Designing a minibinder for a DUF3553 domain-containing protein

The target is a DUF3553 domain-containing protein from Ornithobacterium rhinotracheale.

Target sequence: MQREEIRPFLVVQKFVPIPAKYLEPRQYIYEYGIVVQVLKQENNVEVLFSGRSWISFDNNHMLYHRVVVKREETDFIDLKKESR

Starting binder sequence: MSEEEEELIEEALEMAIEMAKEVASDSSNPMVLVIVYMNLPDGNKLKLPFVIRMSGGKLELNVEIKRLKKKQ

This is the structural model for those sequences.
Amino acid sequence: MQREEIRPFLVVQKFVPIPAKYLEPRQYIYEYGIVVQVLKQENNVEVLFSGRSWISFDNNHMLYHRVVVKREETDFIDLKKESR
Amino acid sequence: MSEEEEELIEEALEMAIEMAKEVASDSSNPMVLVIVYMNLPDGNKLKLPFVIRMSGGKLELNVEIKRLKKKQ
Repeated sequence: MQREEIRPFLVVQKFVPIPAKYLEPRQYIYEYGIVVQVLKQENNVEVLFSGRSWISFDNNHMLYHRVVVKREETDFIDLKKESR
Repeated sequence: MSEEEEELIEEALEMAIEMAKEVASDSSNPMVLVIVYMNLPDGNKLKLPFVIRMSGGKLELNVEIKRLKKKQ
């Protein structure tokens, strides 16, 4: 059987580091999801993620904030298009 | 693993690296997650999450290959 019916589907997500004390509502955080609420304490921050319980992080605990999302359907190569 | 699967994975990896370099160019310590999904000829689905990190100008590549269950 041939493989010409197989089409890759790509999801590209770029994350940048962010200390927990700088988290804000509506940010998407790798492995945790969308921030709903942040309560800053003296030495830690309490963070509520969508669909989860509150989680406590040290202020300088490093997380990854999503800054780019691309979703592409391709015959392996759509990256040669100039208009993007 | 078949030869055809290995070729597809290598091609997907090359695409993932190229895309990661493109989106990472304006950040100092980015992590780029490129997930490639494909249907195999036998009807199974393959999920290739490529995690590509740049730290201090160095490229770090981590690959986990998972086969997705048919349902969901």

All structures and binding effects described here are computed estimates that only experiments could confirm.

Q: After L33A+V36F, does the binder attach to the target better than the starting design does?

A: No, it is predicted to attach less well. Binder Leu33, in the first strand, pairs its backbone with target Gln13 and rests against it, while binder Val36 touches target Leu10. The variant cannot be placed reliably. Lost packing from alanine or crowding from phenylalanine could be responsible. The starting design remains the baseline.

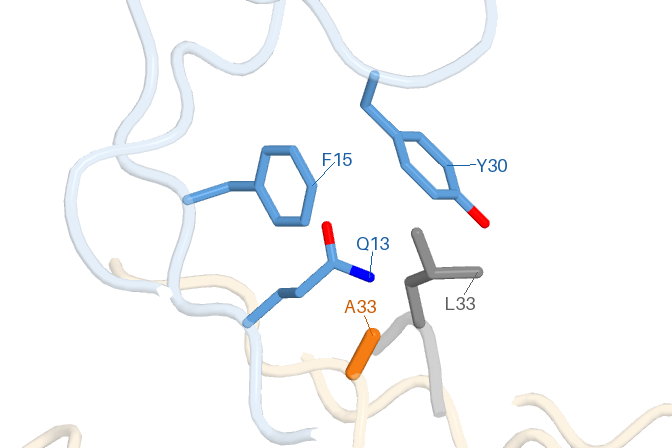
L33A beside target Gln13, Phe15 and Tyr30, with the old side chain gray, the new one orange and target residues blue. These views use one predicted model apiece and draw its polar contacts as dashes; only those that persist from model to model count as bonds in the text.

Q: Consider E18K+L33H. Does it raise, lower or preserve binding?

A: It lowers predicted binding. Binder Glu18, in the first helix, has no lasting target contact, whereas Leu33 sits against target Gln13. No dependable bound structure emerges. The more polar histidine may suit that spot poorly, but the helix's charge reversal could also matter.

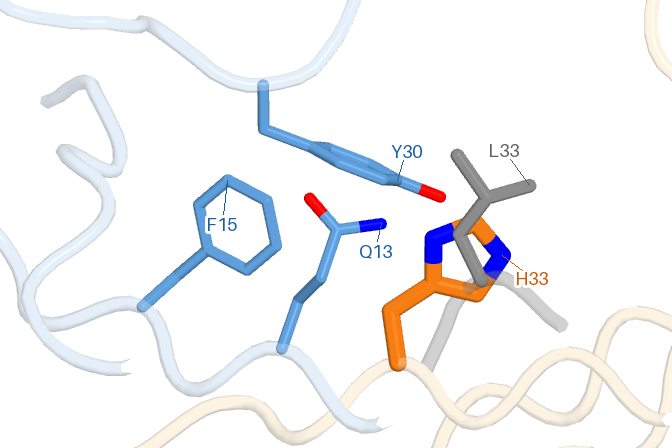
L33H with target Gln13, Phe15 and Tyr30.

Q: If the baseline acquires I35T, which way does binding move?

A: Upward, the prediction says. Binder residue 35 keeps its backbone hydrogen bonding to target Val11, while binder Glu11 loses its packing against target Phe76. Threonine retains isoleucine's strand-friendly branching and adds polarity, but the contacts do not explain the gain. I35T joins the baseline.

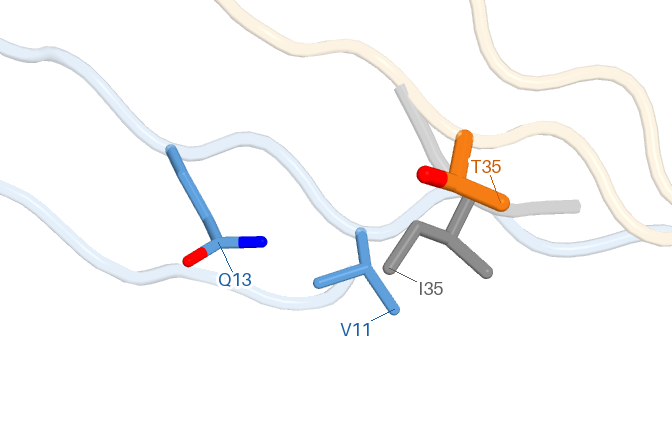
I35T with target Val11 and Gln13.

Q: Evaluate V23D+M38W: better binder, worse binder or equivalent?

A: A far worse binder, as modelled. Binder Val23, on the helix, touches target Lys14 and hydrogen-bonds to it through the backbone, and Met38, on the strand, meets target Phe76. The variant has no trustworthy placement. Partly burying a charge or accommodating tryptophan may be costly, and neither swap is kept.

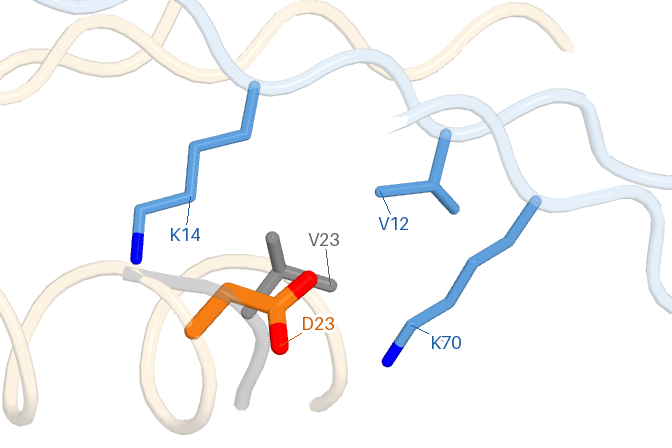
V23D with target Val12, Lys14 and Lys70.

Q: Claim: the M19F+R53K variant and the baseline bind about equally. True or false?

A: True, by prediction. On the binder helix, Phe19 keeps methionine's contacts with target Val12 and Glu72 and also reaches Leu10 and Leu79, without evident benefit. Binder residue 53, in the second strand, only grazes target Tyr64 with either positive side chain. The baseline stands.

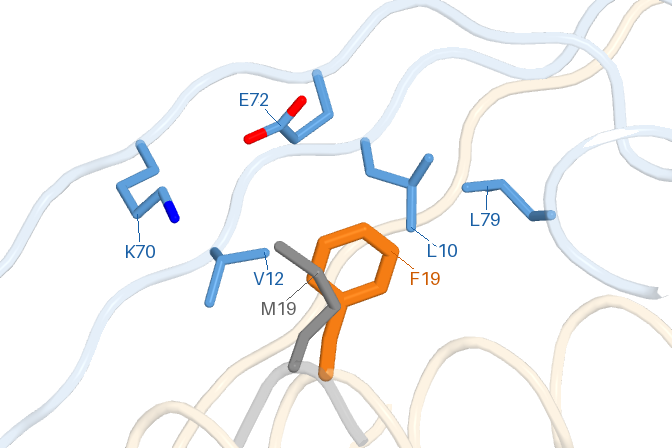
M19F with target Leu10, Val12, Glu72 and Leu79.

Q: Is the A12M+M15A variant expected to keep, gain or lose binding?

A: It is expected to lose binding. Both binder helix positions still touch target Phe76. The longer Met12 adds target Leu10, while the shorter Ala15 gives up target Thr74. Relocating this nonpolar bulk may fit the surface less well, though neither swap is tested alone. Both are dropped.

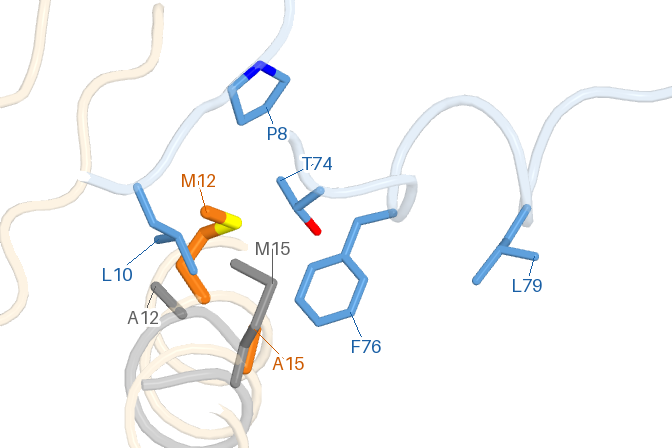
A12M+M15A with target Leu10, Thr74 and Phe76.

Q: After E11S+V23I, does the binder attach better than before?

A: No, it is predicted to attach about as before. Binder Ser11 settles against target Phe76, which glutamate only brushes. Binder Ile23 retains valine's packing and backbone hydrogen bond with target Lys14, and its larger side chain also meets target Val12. The baseline is unchanged.

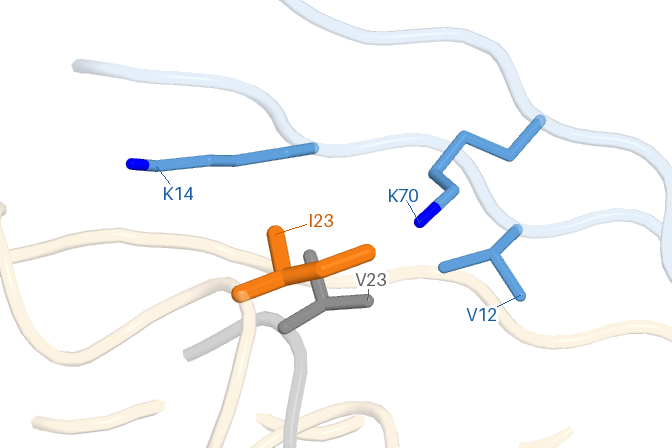
V23I with target Val12, Lys14 and Lys70.

Q: Consider M31I+V32I. Does it raise, lower or preserve binding?

A: It raises computed binding. Binder Ile31 keeps the backbone pairing with target Phe15 and the packing against Tyr30 and Tyr64, but loses methionine's packing against Phe15. Binder residue 32 still only skims target Val12 through Lys14. Elsewhere, binder Glu11 gains target Leu79, and binder Ser27 loses its hydrogen bond to target Lys14. Isoleucine may help steady the strand, but neither swap can be credited alone. Both enter the baseline.

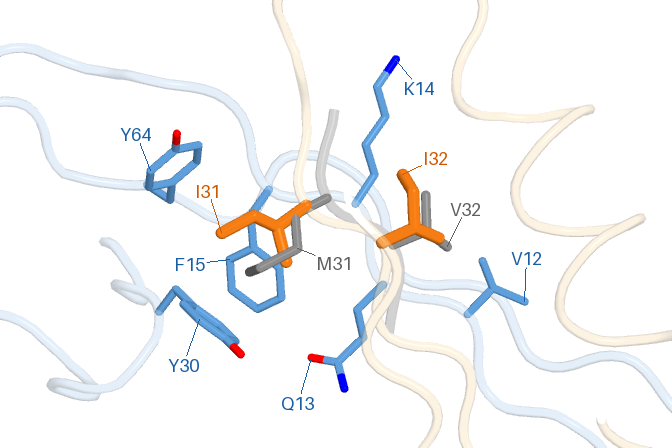
M31I+V32I with target Lys14, Phe15, Tyr30 and Tyr64.

Q: Suppose the baseline acquires L33P. In which direction does binding move?

A: Sharply downward, in the prediction. Binder Leu33 pairs with target Gln13, but the variant docks differently, with Pro33 against target Ile6 and Pro8 and backbone-bonded to Phe9. Proline restricts the backbone and lacks an amide hydrogen, which may unsettle the pairing in this particular sequence. The swap is not kept.

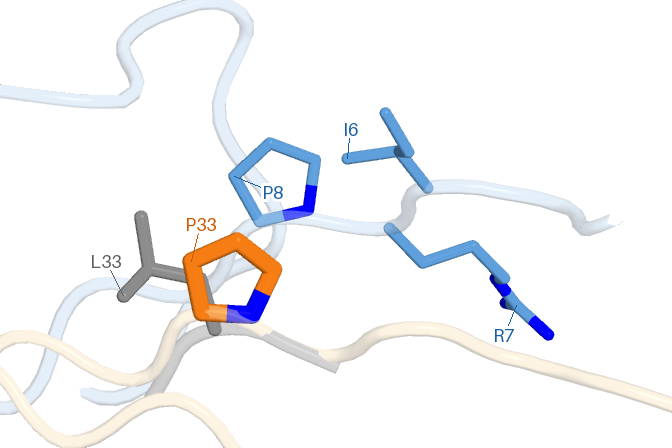
L33P with target Ile6, Arg7 and Pro8, the old binder overlaid on the new pose.

Q: Evaluate E11I+P30A: better, worse or equivalent?

A: A better binder, as computed. Binder residue 11 trades target Leu79 for Ile77, while Ala30 only brushes target Lys14, where proline packs. Binder Leu8 gains target Ile6 and Leu79, binder Met15 gains target Pro8, and binder Ala12, Met15 and Val36 leave target Phe76. Replacing a charge with a nonpolar side chain may improve the helix's packing, though removing proline from the strand could contribute. Both swaps carry forward.

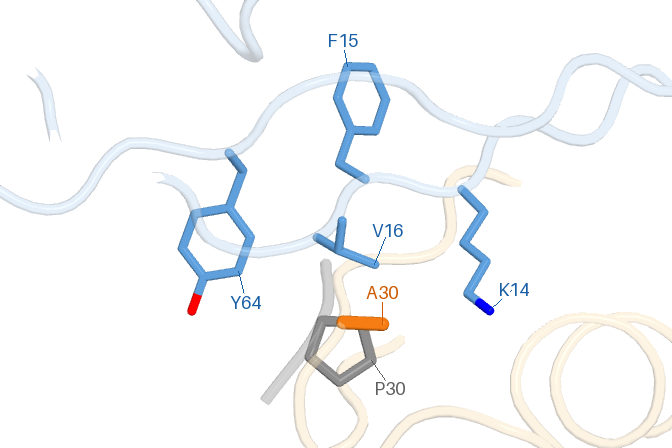
P30A with target Lys14, Phe15, Val16 and Tyr64.

Q: Claim: E7R+S27D leaves binding about equal to the baseline's. True or false?

A: True, as modelled. Binder Arg7, on the helix, forms a new salt bridge with target Glu82, and loop residue Asp27 replaces serine's hydrogen bond to target Lys14 with a salt bridge. However, binder Asp26 loses its own bridge to that lysine, and binder Leu8 leaves target Ile6 and Leu79. Gains and losses may cancel, and the baseline stays.

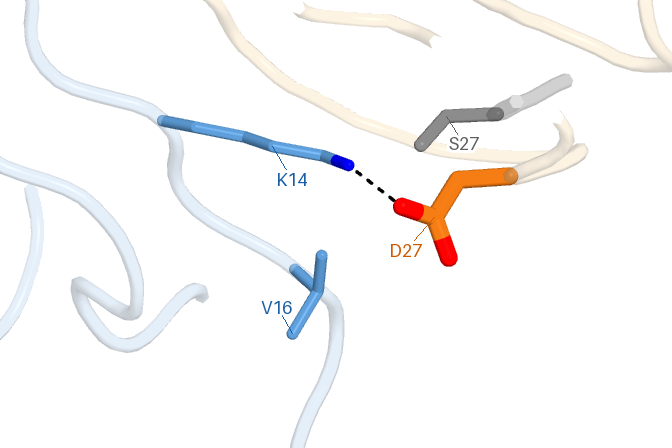
S27D with target Lys14 and Val16.

Q: Should the L33P+Y37T variant be expected to keep, gain or lose binding?

A: It is expected to keep it. This time binder Pro33 preserves leucine's backbone bonding to target Gln13 and contacts with Phe15 and Tyr30, and also packs against Gln13. Binder Thr37 stays paired with target Phe9 but loses tyrosine's packing on Phe9 and Val11, and binder Ile32 leaves target Lys14. Proline's effect apparently depends on context, whether the updated baseline or the accompanying swap. Neither swap is adopted.

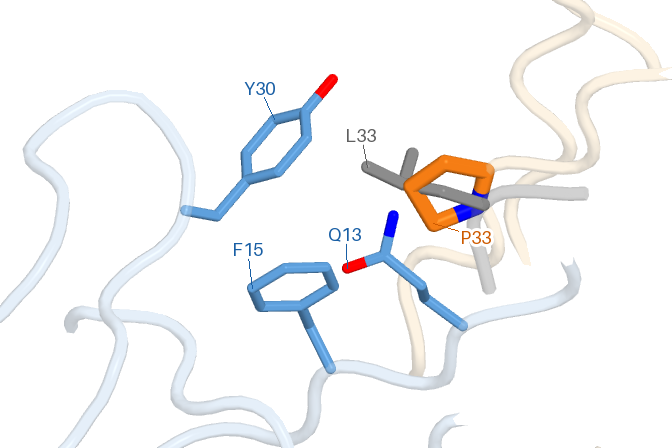
L33P with target Gln13, Phe15 and Tyr30.

Q: With Y37T alone, does the binder attach better than before?

A: No, predicted attachment is about the same. Binder residue 37 again loses its ring contacts with target Phe9 and Val11 while keeping its backbone bonding to Phe9, suggesting that the ring is dispensable. The baseline retains tyrosine.

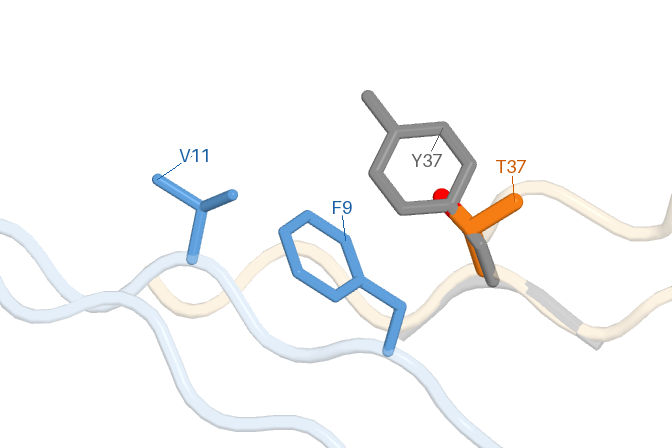
Y37T with target Phe9 and Val11.

Q: Consider L33M+V36S. Is binding raised, lowered or preserved?

A: Predicted binding is lowered. Binder Met33 still pairs with target Gln13 and touches Tyr30, but loses Phe15. The small, polar Ser36 hardly reaches target Leu10, valine's packing partner. Binder Leu8 and Met38 also leave target Ile6, and binder Met15 trades target Pro8 for Phe76. Reduced hydrophobic packing from either swap is a plausible cause, and both are set aside.

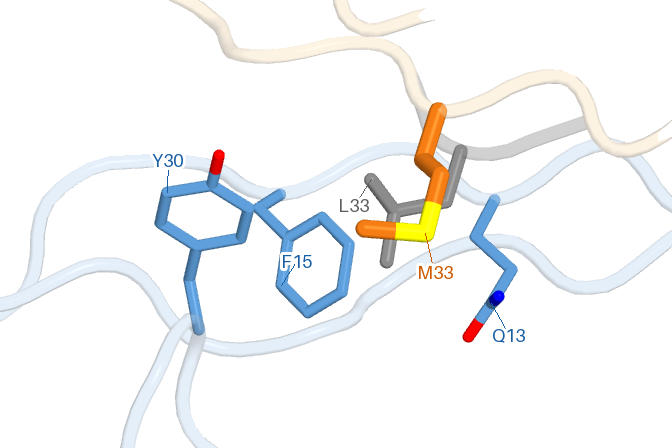
L33M with target Gln13, Phe15 and Tyr30.

Q: If the baseline acquires E64R, where does binding go?

A: Probably nowhere, as the prediction stays flat. This binder loop position makes no persistent target contact with either charge, which likely explains the indifference. The baseline keeps glutamate.

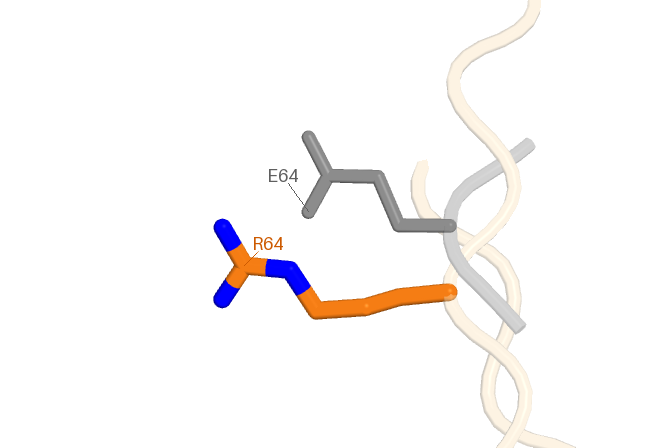
E64R, with no target residue near enough to draw.

Q: Evaluate N29D: better binder, worse binder or equivalent?

A: Equivalent, by computation. Early in the binder's first strand, Asp29 lies against target Pro17 and Tyr64 and hydrogen-bonds to that tyrosine, just as the similarly shaped asparagine does. The added charge seems to matter little and is not kept.

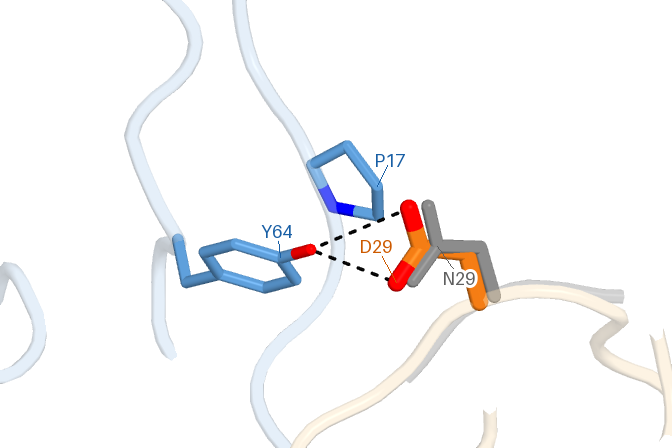
N29D with target Pro17 and Tyr64.

Q: Claim: the N29S variant binds about as well as the baseline. True or false?

A: True, in the prediction. The smaller binder Ser29 keeps the contact with target Pro17 and the hydrogen bond to Tyr64, but no longer packs against that ring. Elsewhere, binder Glu4 gains a salt bridge with target Arg3. The baseline holds.

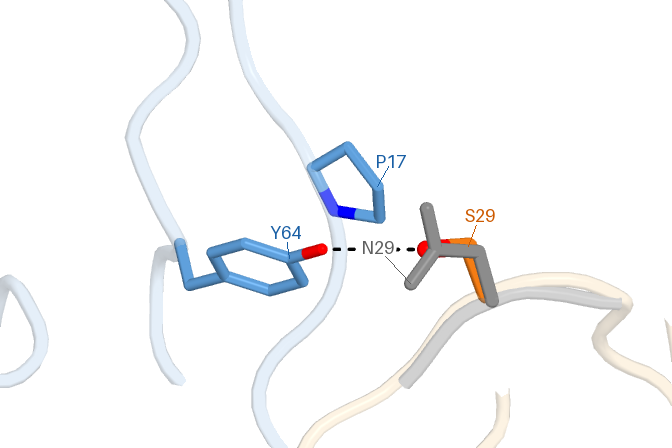
N29S with target Pro17 and Tyr64.

The best design overall carries E11I+P30A+M31I+V32I+I35T. It is predicted to bind far better than the start, with a confidently modelled interface.

Final binder sequence: MSEEEEELIEIALEMAIEMAKEVASDSSNAIILVTVYMNLPDGNKLKLPFVIRMSGGKLELNVEIKRLKKKQ

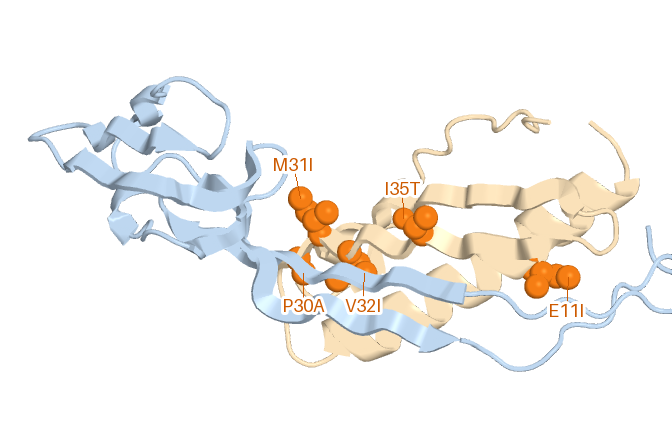
The final complex, with the target pale blue, the binder pale orange and side chains that differ from the start as orange spheres.

The predictions favor a binder strand whose positions 31, 33, 35 and 37 pair through the backbone with target Phe15, Gln13, Val11 and Phe9. Its preferred side chains are Ile31 against target Tyr30 and Tyr64, introduced together with Ile32, then Leu33 against target Phe15 and Tyr30, threonine at 35, and valines at 34 and 36 against target Leu10. On the helix, they favor nonpolar residues at 8, 11, 15, 19 and 23, covering target Ile6, Pro8, Leu10, Val12, Ile77 and Leu79, with Ile11 supported only alongside Ala30. Polar binder residues at 26 and 27 engage target Lys14, and binder positions 29, 37 and 64 tolerate the alternatives tried.

The predictions caution against proline at binder position 33, which is tolerated in one setting and very costly in another. They also disfavor designs with alanine, histidine or methionine at 33, phenylalanine or serine at 36, aspartate at 23 with tryptophan at 38, or methionine moved from 15 to 12, although these warnings all come from paired swaps.